The target is translation initiation factor IF-3 from Bacillus anthracis: MMINEQIRAREVRLVGANGDQLGIKSRNDALDLAANLNLDLVLVAPNAKPPVCRIMDYGKFRFEQQKKEKEQRKNQKVISMKEVRLSPTIDEHDFNTKLRNAIKFLEKGDKVKASIRFKGRAITHKEIGQRVLDRFSEACAEVSTIESKPKMEGRSMFLVLAPKNDK

The starting design is an 85-residue minibinder: SINFDDELYKALTKGEAQFFLYYTMKYIYEKMKEEGTLTKETAKKLYYNAFYQYMRYARVNGIPAEKAADEFEELFKKVKESVSQ

Backbone model:
């Protein structure tokens, strides 16, 4: 952010230290008001007409901003998405194997993309794939929410499941 | 009282608007403690003033009201934690 003499706009809309509107001021009047309070003039909205400035302790503002950014990085969770591929004609054994894997991923906090690719004339029977994906999402309901309902993308149908208690 | 205009809100991202409001609430809260003017009543007035300002930001930026209210509650909680002893 530009501060004090770095601000070159001839007129500014001025916000006080308490967040109140002080009206439109000349650059020099705004600088004088900040200096008289032993605070800084800070350009907070350079593209506004007129530009918006605020009176504040810029050092303290920057310190709080950096502190908040560090806290957000520490709390940020890496989100991973795992793909589970199904056949429209999947048998019960393979279905349960894919389901167990999907549940494991969801319990770890990963998202699951469950997909079916239609080969040849199988694309004329999309309802079979829809039914498989509906069964799959239902079977995951205790550990997931549906983020994306089954939809087609080219020759593939897919849905996305999100874990229920992500932090 | 806090009174940001729509041009400032349009220039800020959601994260910036939240931080700007956080900083302002914290500044006012600390000033009231230093001056001995912090009461349950003055803290309540600050809460509602800041809530109104964030809901105005949300309206200008198309954020659903329920979502904005939840975001503000988290923001105010962080202010209180930051100013507690």
């Amino acid at each position: 952010m530009m501060i004090n003499e770095q601000i070159r706009a001839r007129e500014v809309r001025l916000v006080g230290a308490n967040g109140d509107q002080l009206g439109i001021k000349s650059r020099n009047d705004a600088l004088d008001l900040a200096a008289n309070l032993n605070l800084d003039l800070v350009l907070v909205a350079p593209n506004a007409k007129p530009p918006v400035c605020r009176i504040m302790d810029y050092g303290k503002f920057r310190f709080e901003q950096q502190k908040k950014e560090k806290e957000q990085r520490k709390n940020q969770k890496v989100i991973s998405m795992k793909e589970v591929r199904l056949s429209p004609t999947i048998d019960e054994h393979d279905f349960n194997t894919k389901l167990r894997n999907a549940i494991k991923f969801l319990e770890k906090g990963d998202k699951v993309k469950a997909s079916i690719r239609f080969k040849g004339r199988a694309i004329t029977h999309k309802e079979i794939g829809q039914r498989v994906l509906d069964r799959f999402s239902e079977a995951c309901a205790e550990v997931s929410t549906i983020e994306s309902k089954p939809k087609m993308e080219g020759r593939s149908m897919f849905l996305v499941l999100a874990p229920k208690n992500d932090k | 009282s806090i009174n940001f205009d729509d041009e400032l809100y349009k220039a800020l991202t959601k994260g910036e608007a939240q931080f700007f409001l956080y900083y302002t609430m914290k500044y006012i809260y600390e000033k009231m403690k230093e001056e001995g003017t912090l009461t349950k009543e003055t803290a309540k007035k600050l809460y509602y003033n800041a809530f109104y300002q964030y809901m105005r930001y949300a309206r200008v930026n198309g954020i659903p009201a329920e979502k904005a209210a939840d975001e503000f509650e988290e923001l105010f909680k962080k202010v209180k934690e930051s100013v507690s002893q």

The target site has a hydrophobic strand surface around V44, with R13 and R54 nearby, a loop from A17 to Q21, and a helix carrying K60, F61, E64 and Q65. The binder meets it mainly with its N-terminal residues and second helix. Structures and outcomes here are all computed, with nothing measured in a lab. Every mutation is in the binder, and each variant is made from, and compared with, the best design so far.

F19G leaves the ranking about where it was. In the second helix, F19 lies against target F61, E64, Q65 and K68, which glycine at most grazes. New contacts elsewhere, including a hydrogen bond from the binder's G15 backbone to target Q65, may compensate. F19 stays.

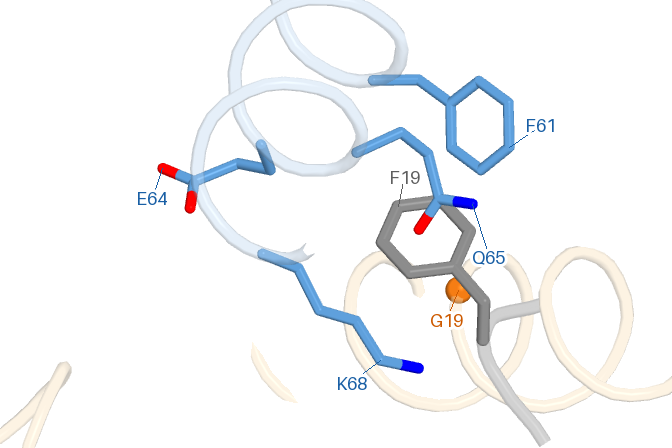
F19G beside target F61, E64, Q65 and K68, with the old side chain gray, the new residue orange and the target's residues blue. Here and below, any dashes link polar atoms that lie close in one sampled model; the text counts only contacts that most of the models share.

F20L+T24S ranks far better, and both mutations are carried forward. The binder shifts on the target. L20 keeps phenylalanine's packing against target V44 and R54 but leaves F61, while S24 hydrogen-bonds to the target's G19 backbone, where threonine engaged R54. The smaller side chains plausibly let the second helix settle differently, though this variant cannot divide the credit.

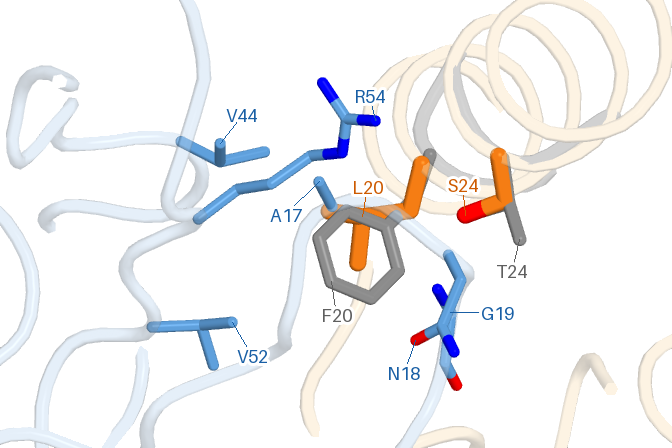
F20L+T24S, with the old binder overlaid on the new pose, near target G19, V44 and R54.

N3K is predicted to be neutral and is not kept. This loop position hydrogen-bonds to target G19 and Q21 through its backbone, which lysine does just as asparagine did.

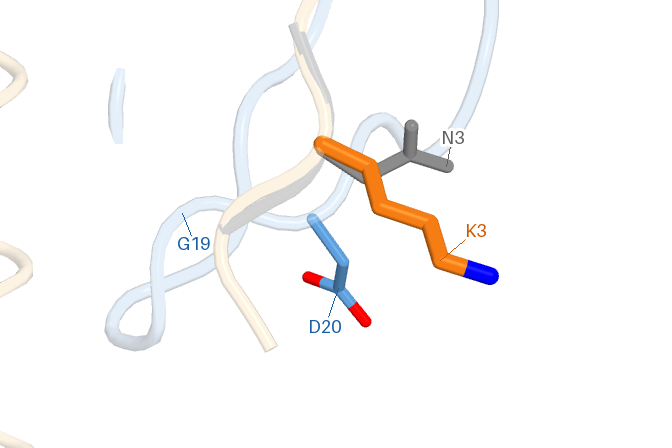
N3K beside target G19 and D20.

T13S+F51K makes no appreciable difference and is set aside. Neither position, one in a loop and one in the third helix, holds a lasting target contact before or after.

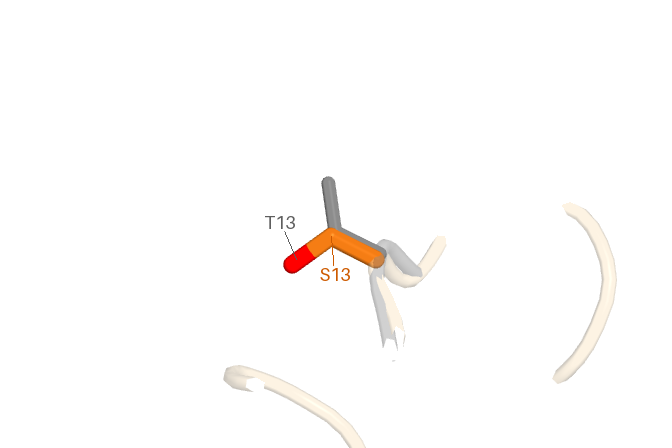
T13S, with no target residue near enough to draw.

With I28V+A65P, the ranking holds level, and neither is retained. Valine still rests against target N18 despite being a carbon smaller, and position 65, in the binder's fourth helix, stays out of the interface.

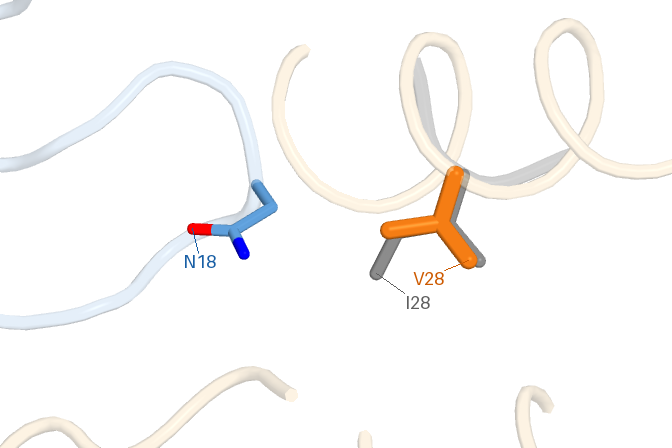
I28V next to target N18.

I2L+N3E has essentially no predicted effect and is dropped. Either residue at position 2 only brushes the target loop. E3 loses the backbone bond to target G19, but binder S1 gains backbone bonding to target D20, perhaps an even trade.

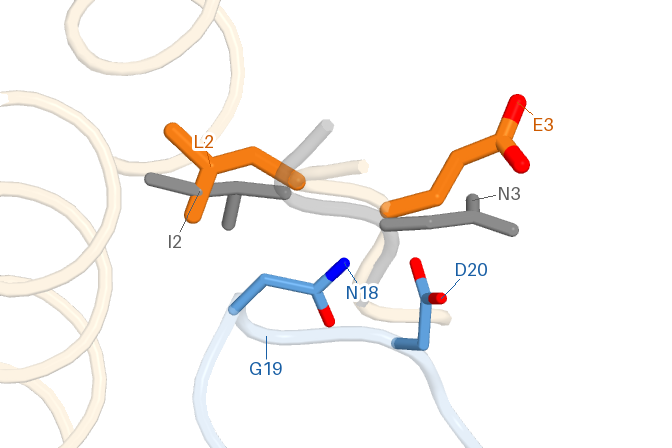
I2L+N3E beside target N18, G19 and D20.

F19W is expected to hurt, so phenylalanine remains. In the shifted pose, F19 sits among target M1, V44, M56 and F61. Tryptophan reaches the same hydrophobic residues, but binder D5 and L8 lose contacts with target Q21, and binder E16 leaves target V44. The larger ring may fit only by displacing the surrounding interface.

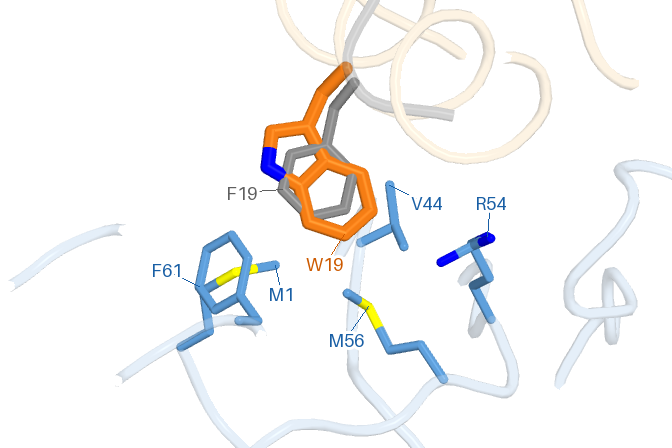
F19W among target M1, V44, R54, M56 and F61.

S24T ranks worse and is rejected. Threonine exchanges serine's hydrogen bond to the target's G19 backbone for one to R54, and leans on N18. This reversion shows that serine contributes in its own right, possibly because an extra methyl steers the hydroxyl away from the loop backbone.

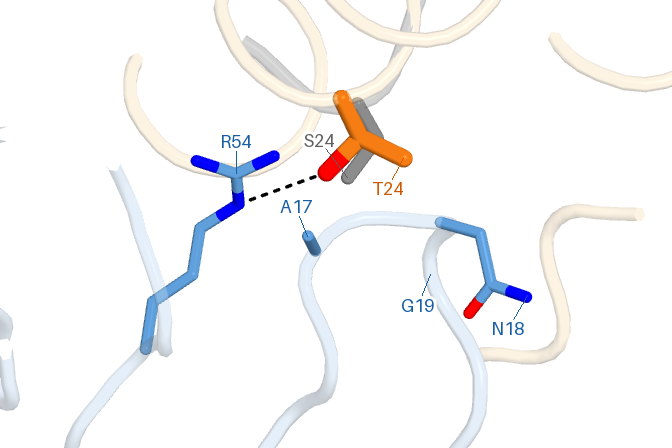
S24T with target A17, N18, G19 and R54.

For L20I+I28V, the predicted effect is strongly negative, and the pair is discarded. L20 lay against target V44 and R54, and I28 against N18, but now the binder cannot be placed reliably. Since I28V was tolerated earlier, suspicion falls on the beta-branched isoleucine at 20, though it is not tested alone.

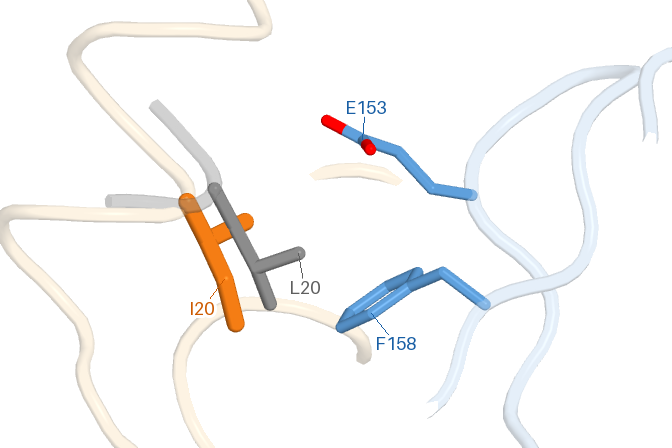
L20I, with the old binder overlaid on the new pose, near target E153 and F158.

T13S+S24T ranks far worse and is not kept. No trustworthy pose emerges. Losing serine's bond to target G19 probably contributes, but S24T alone cost less and T13S seemed harmless in its earlier pairing, so the contacts do not explain the size of the drop.

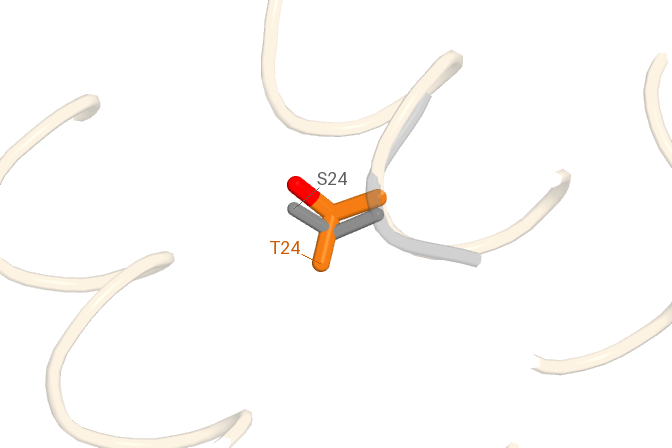
S24T, with the old binder overlaid on the new pose and no target residue near enough to draw.

Y9L+E35N is predicted to stabilize the complex and becomes the best design so far. Neither position, in the first and second helices respectively, consistently touches the target before or after. Binder D5, however, gains a salt bridge to target R13 and packing against Q21. The benefit looks indirect and cannot be assigned to either mutation.

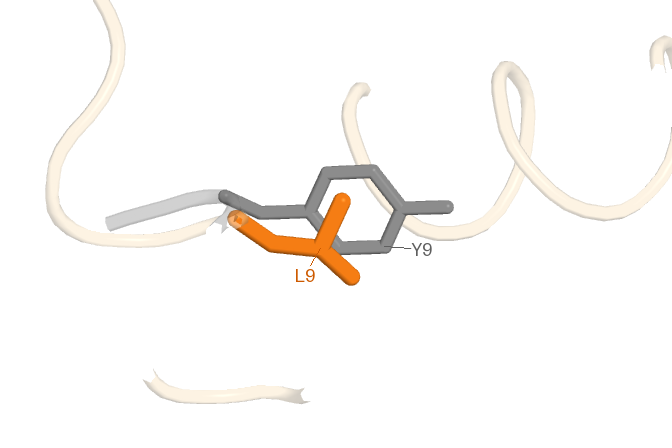
Y9L, with no target residue within drawing range.

S1Q changes little in the ranking, and serine stays. At the tip of the chain, both residues merely skim target N18, G19 and D20.

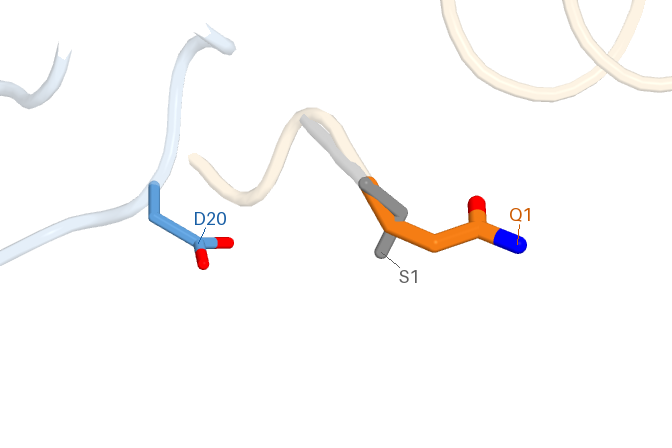
S1Q near target D20.

The predicted effect of N3H+D5T is negative, and neither is adopted. H3 preserves the backbone bond to target G19. T5 still touches target Q21 but loses aspartate's hydrogen bond to it and the salt bridge to R13. Position 3 has tolerated other residues, so the missing carboxylate is the likelier cause.

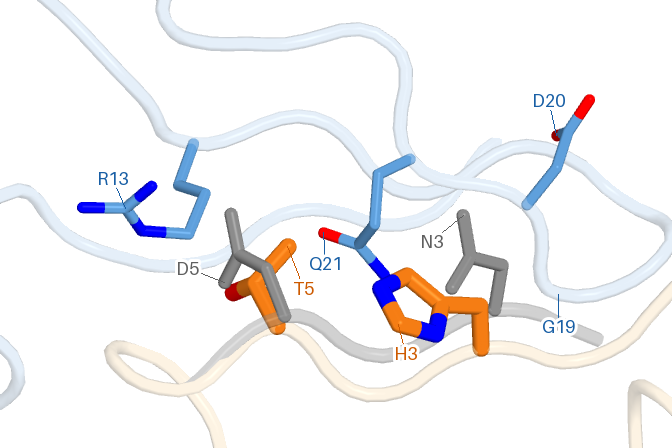
N3H+D5T with target R13, G19, D20 and Q21.

F51R is expected to help slightly and is carried forward. Neither the aromatic ring nor the arginine engages the target steadily from this third-helix position, leaving the small gain unexplained by contacts.

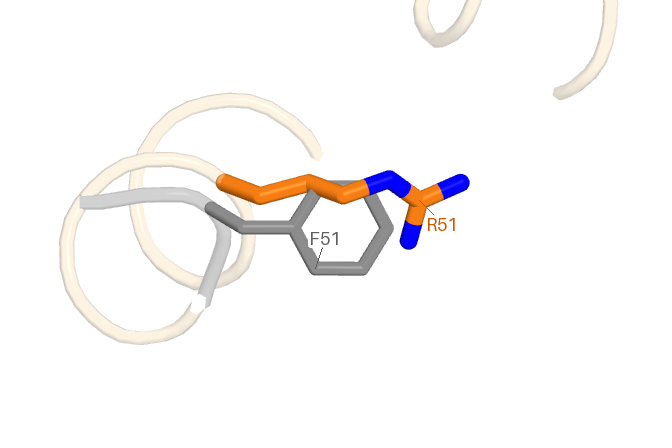
F51R, with no target residue close enough to show.

L20F+K40E is predicted to destabilize the complex and is set aside. Phenylalanine adds target V15 and V52 to leucine's partners, V44 and R54, but binder F4, D5 and L8 lose contacts with target G19, Q21 and R13, respectively. Position 40 stays outside the interface, so bulk at 20 is the more plausible cause, although the charge reversal could contribute.

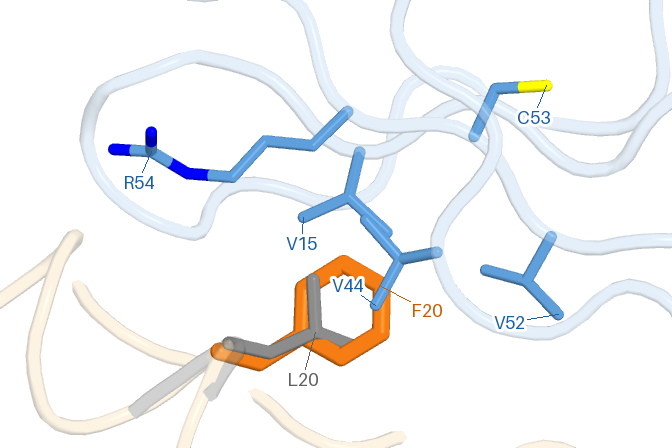
L20F among target V15, V44, V52, C53 and R54.

E16L+F19V has a large negative predicted effect and is rejected. In the second helix, E16 lay against target V44 and A45, and F19 covered the neighbouring hydrophobic patch. With both replaced, the binder's placement is too uncertain to read new contacts.

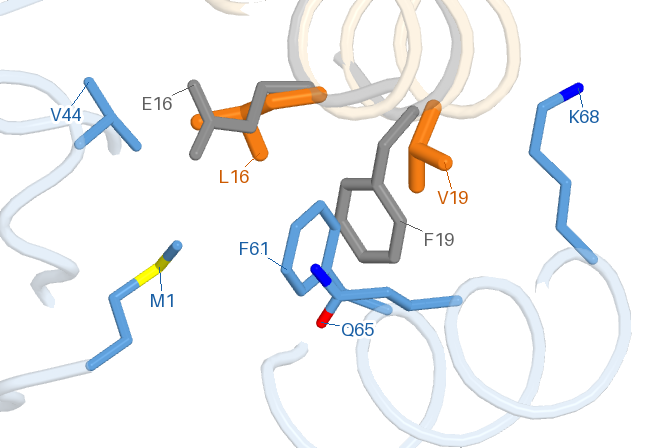
E16L+F19V, with the old binder overlaid on the new pose, near target M1, V44, F61, Q65 and K68.

F19V alone ranks far worse and is discarded, so it could account for much of the preceding result. Valine hardly reaches target M1 and loses V44, M56 and F61, while binder L12, E16 and Y23 also shed contacts. A short, branched side chain apparently cannot span this patch. Glycine was tolerated here, but in the starting pose, where position 19 faced a largely polar stretch of the target helix.

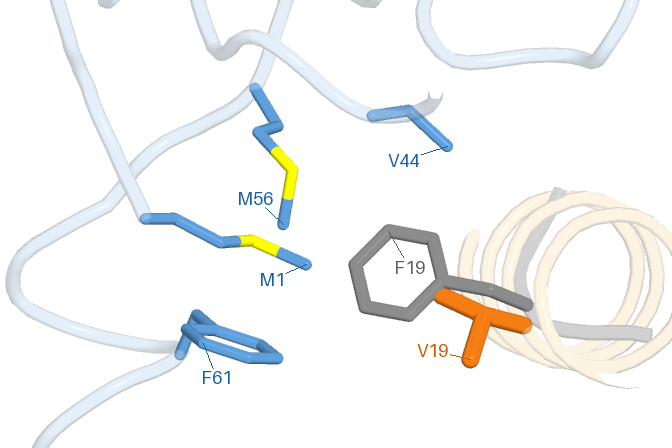
F19V with target M1, V44, M56 and F61.

F19Y+K26N is expected to hurt badly and is not kept. Tyrosine retains target M1 and V44 but loses M56 and F61, perhaps because its hydroxyl is poorly suited to nonpolar surroundings. The shorter, neutral N26 gives up lysine's salt bridge to target E64. Either loss could matter, and this variant does not separate them.

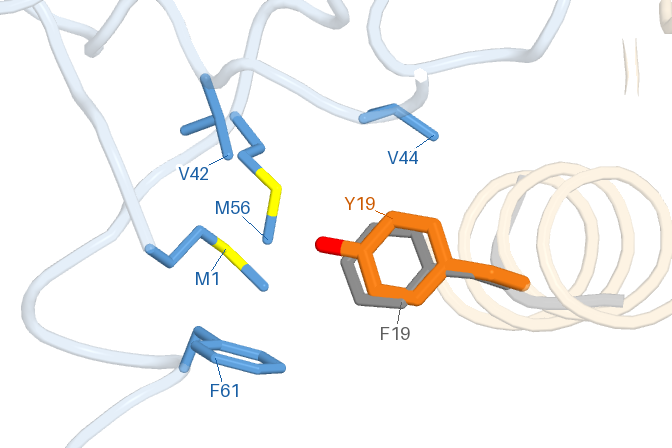
F19Y among target M1, V42, V44, M56 and F61.

The best design overall carries Y9L+F20L+T24S+E35N+F51R, ranks far better than the start and has a confidently predicted interface: SINFDDELLKALTKGEAQFLLYYSMKYIYEKMKENGTLTKETAKKLYYNARYQYMRYARVNGIPAEKAADEFEELFKKVKESVSQ

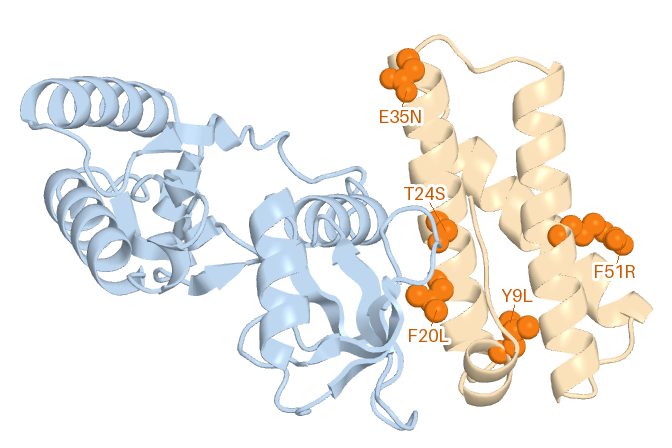
The whole final complex, with the target pale blue, the binder pale orange and side chains that differ from the start as orange spheres.

The predictions favor a second helix with closely sized side chains: phenylalanine at 19 against target M1, V44, M56 and F61, leucine at 20 against target V44 and R54, and serine at 24 bonding to the target's G19 backbone. Binder Y23, on target M56 and F61, and binder Y27, on target A17 and N18, extend this face, though neither is varied.

Around that core, the modelled interface pairs complementary charges: binder D5 and E7 with target R13, binder K26 with target E64, and binder E30 with target K60. Support for D5 and K26 comes only from paired mutations, and E7 and E30 are untested. Binder positions 1 to 3 appear permissive, with position 3 working through its backbone.

In this pose, the predictions argue against tryptophan or valine at 19 and threonine at 24 and, less directly, against tyrosine at 19 and isoleucine or phenylalanine at 20. They favor side chains that fill their own patch while leaving the binder's contacts with the target's R13 and A17 to Q21 loop intact.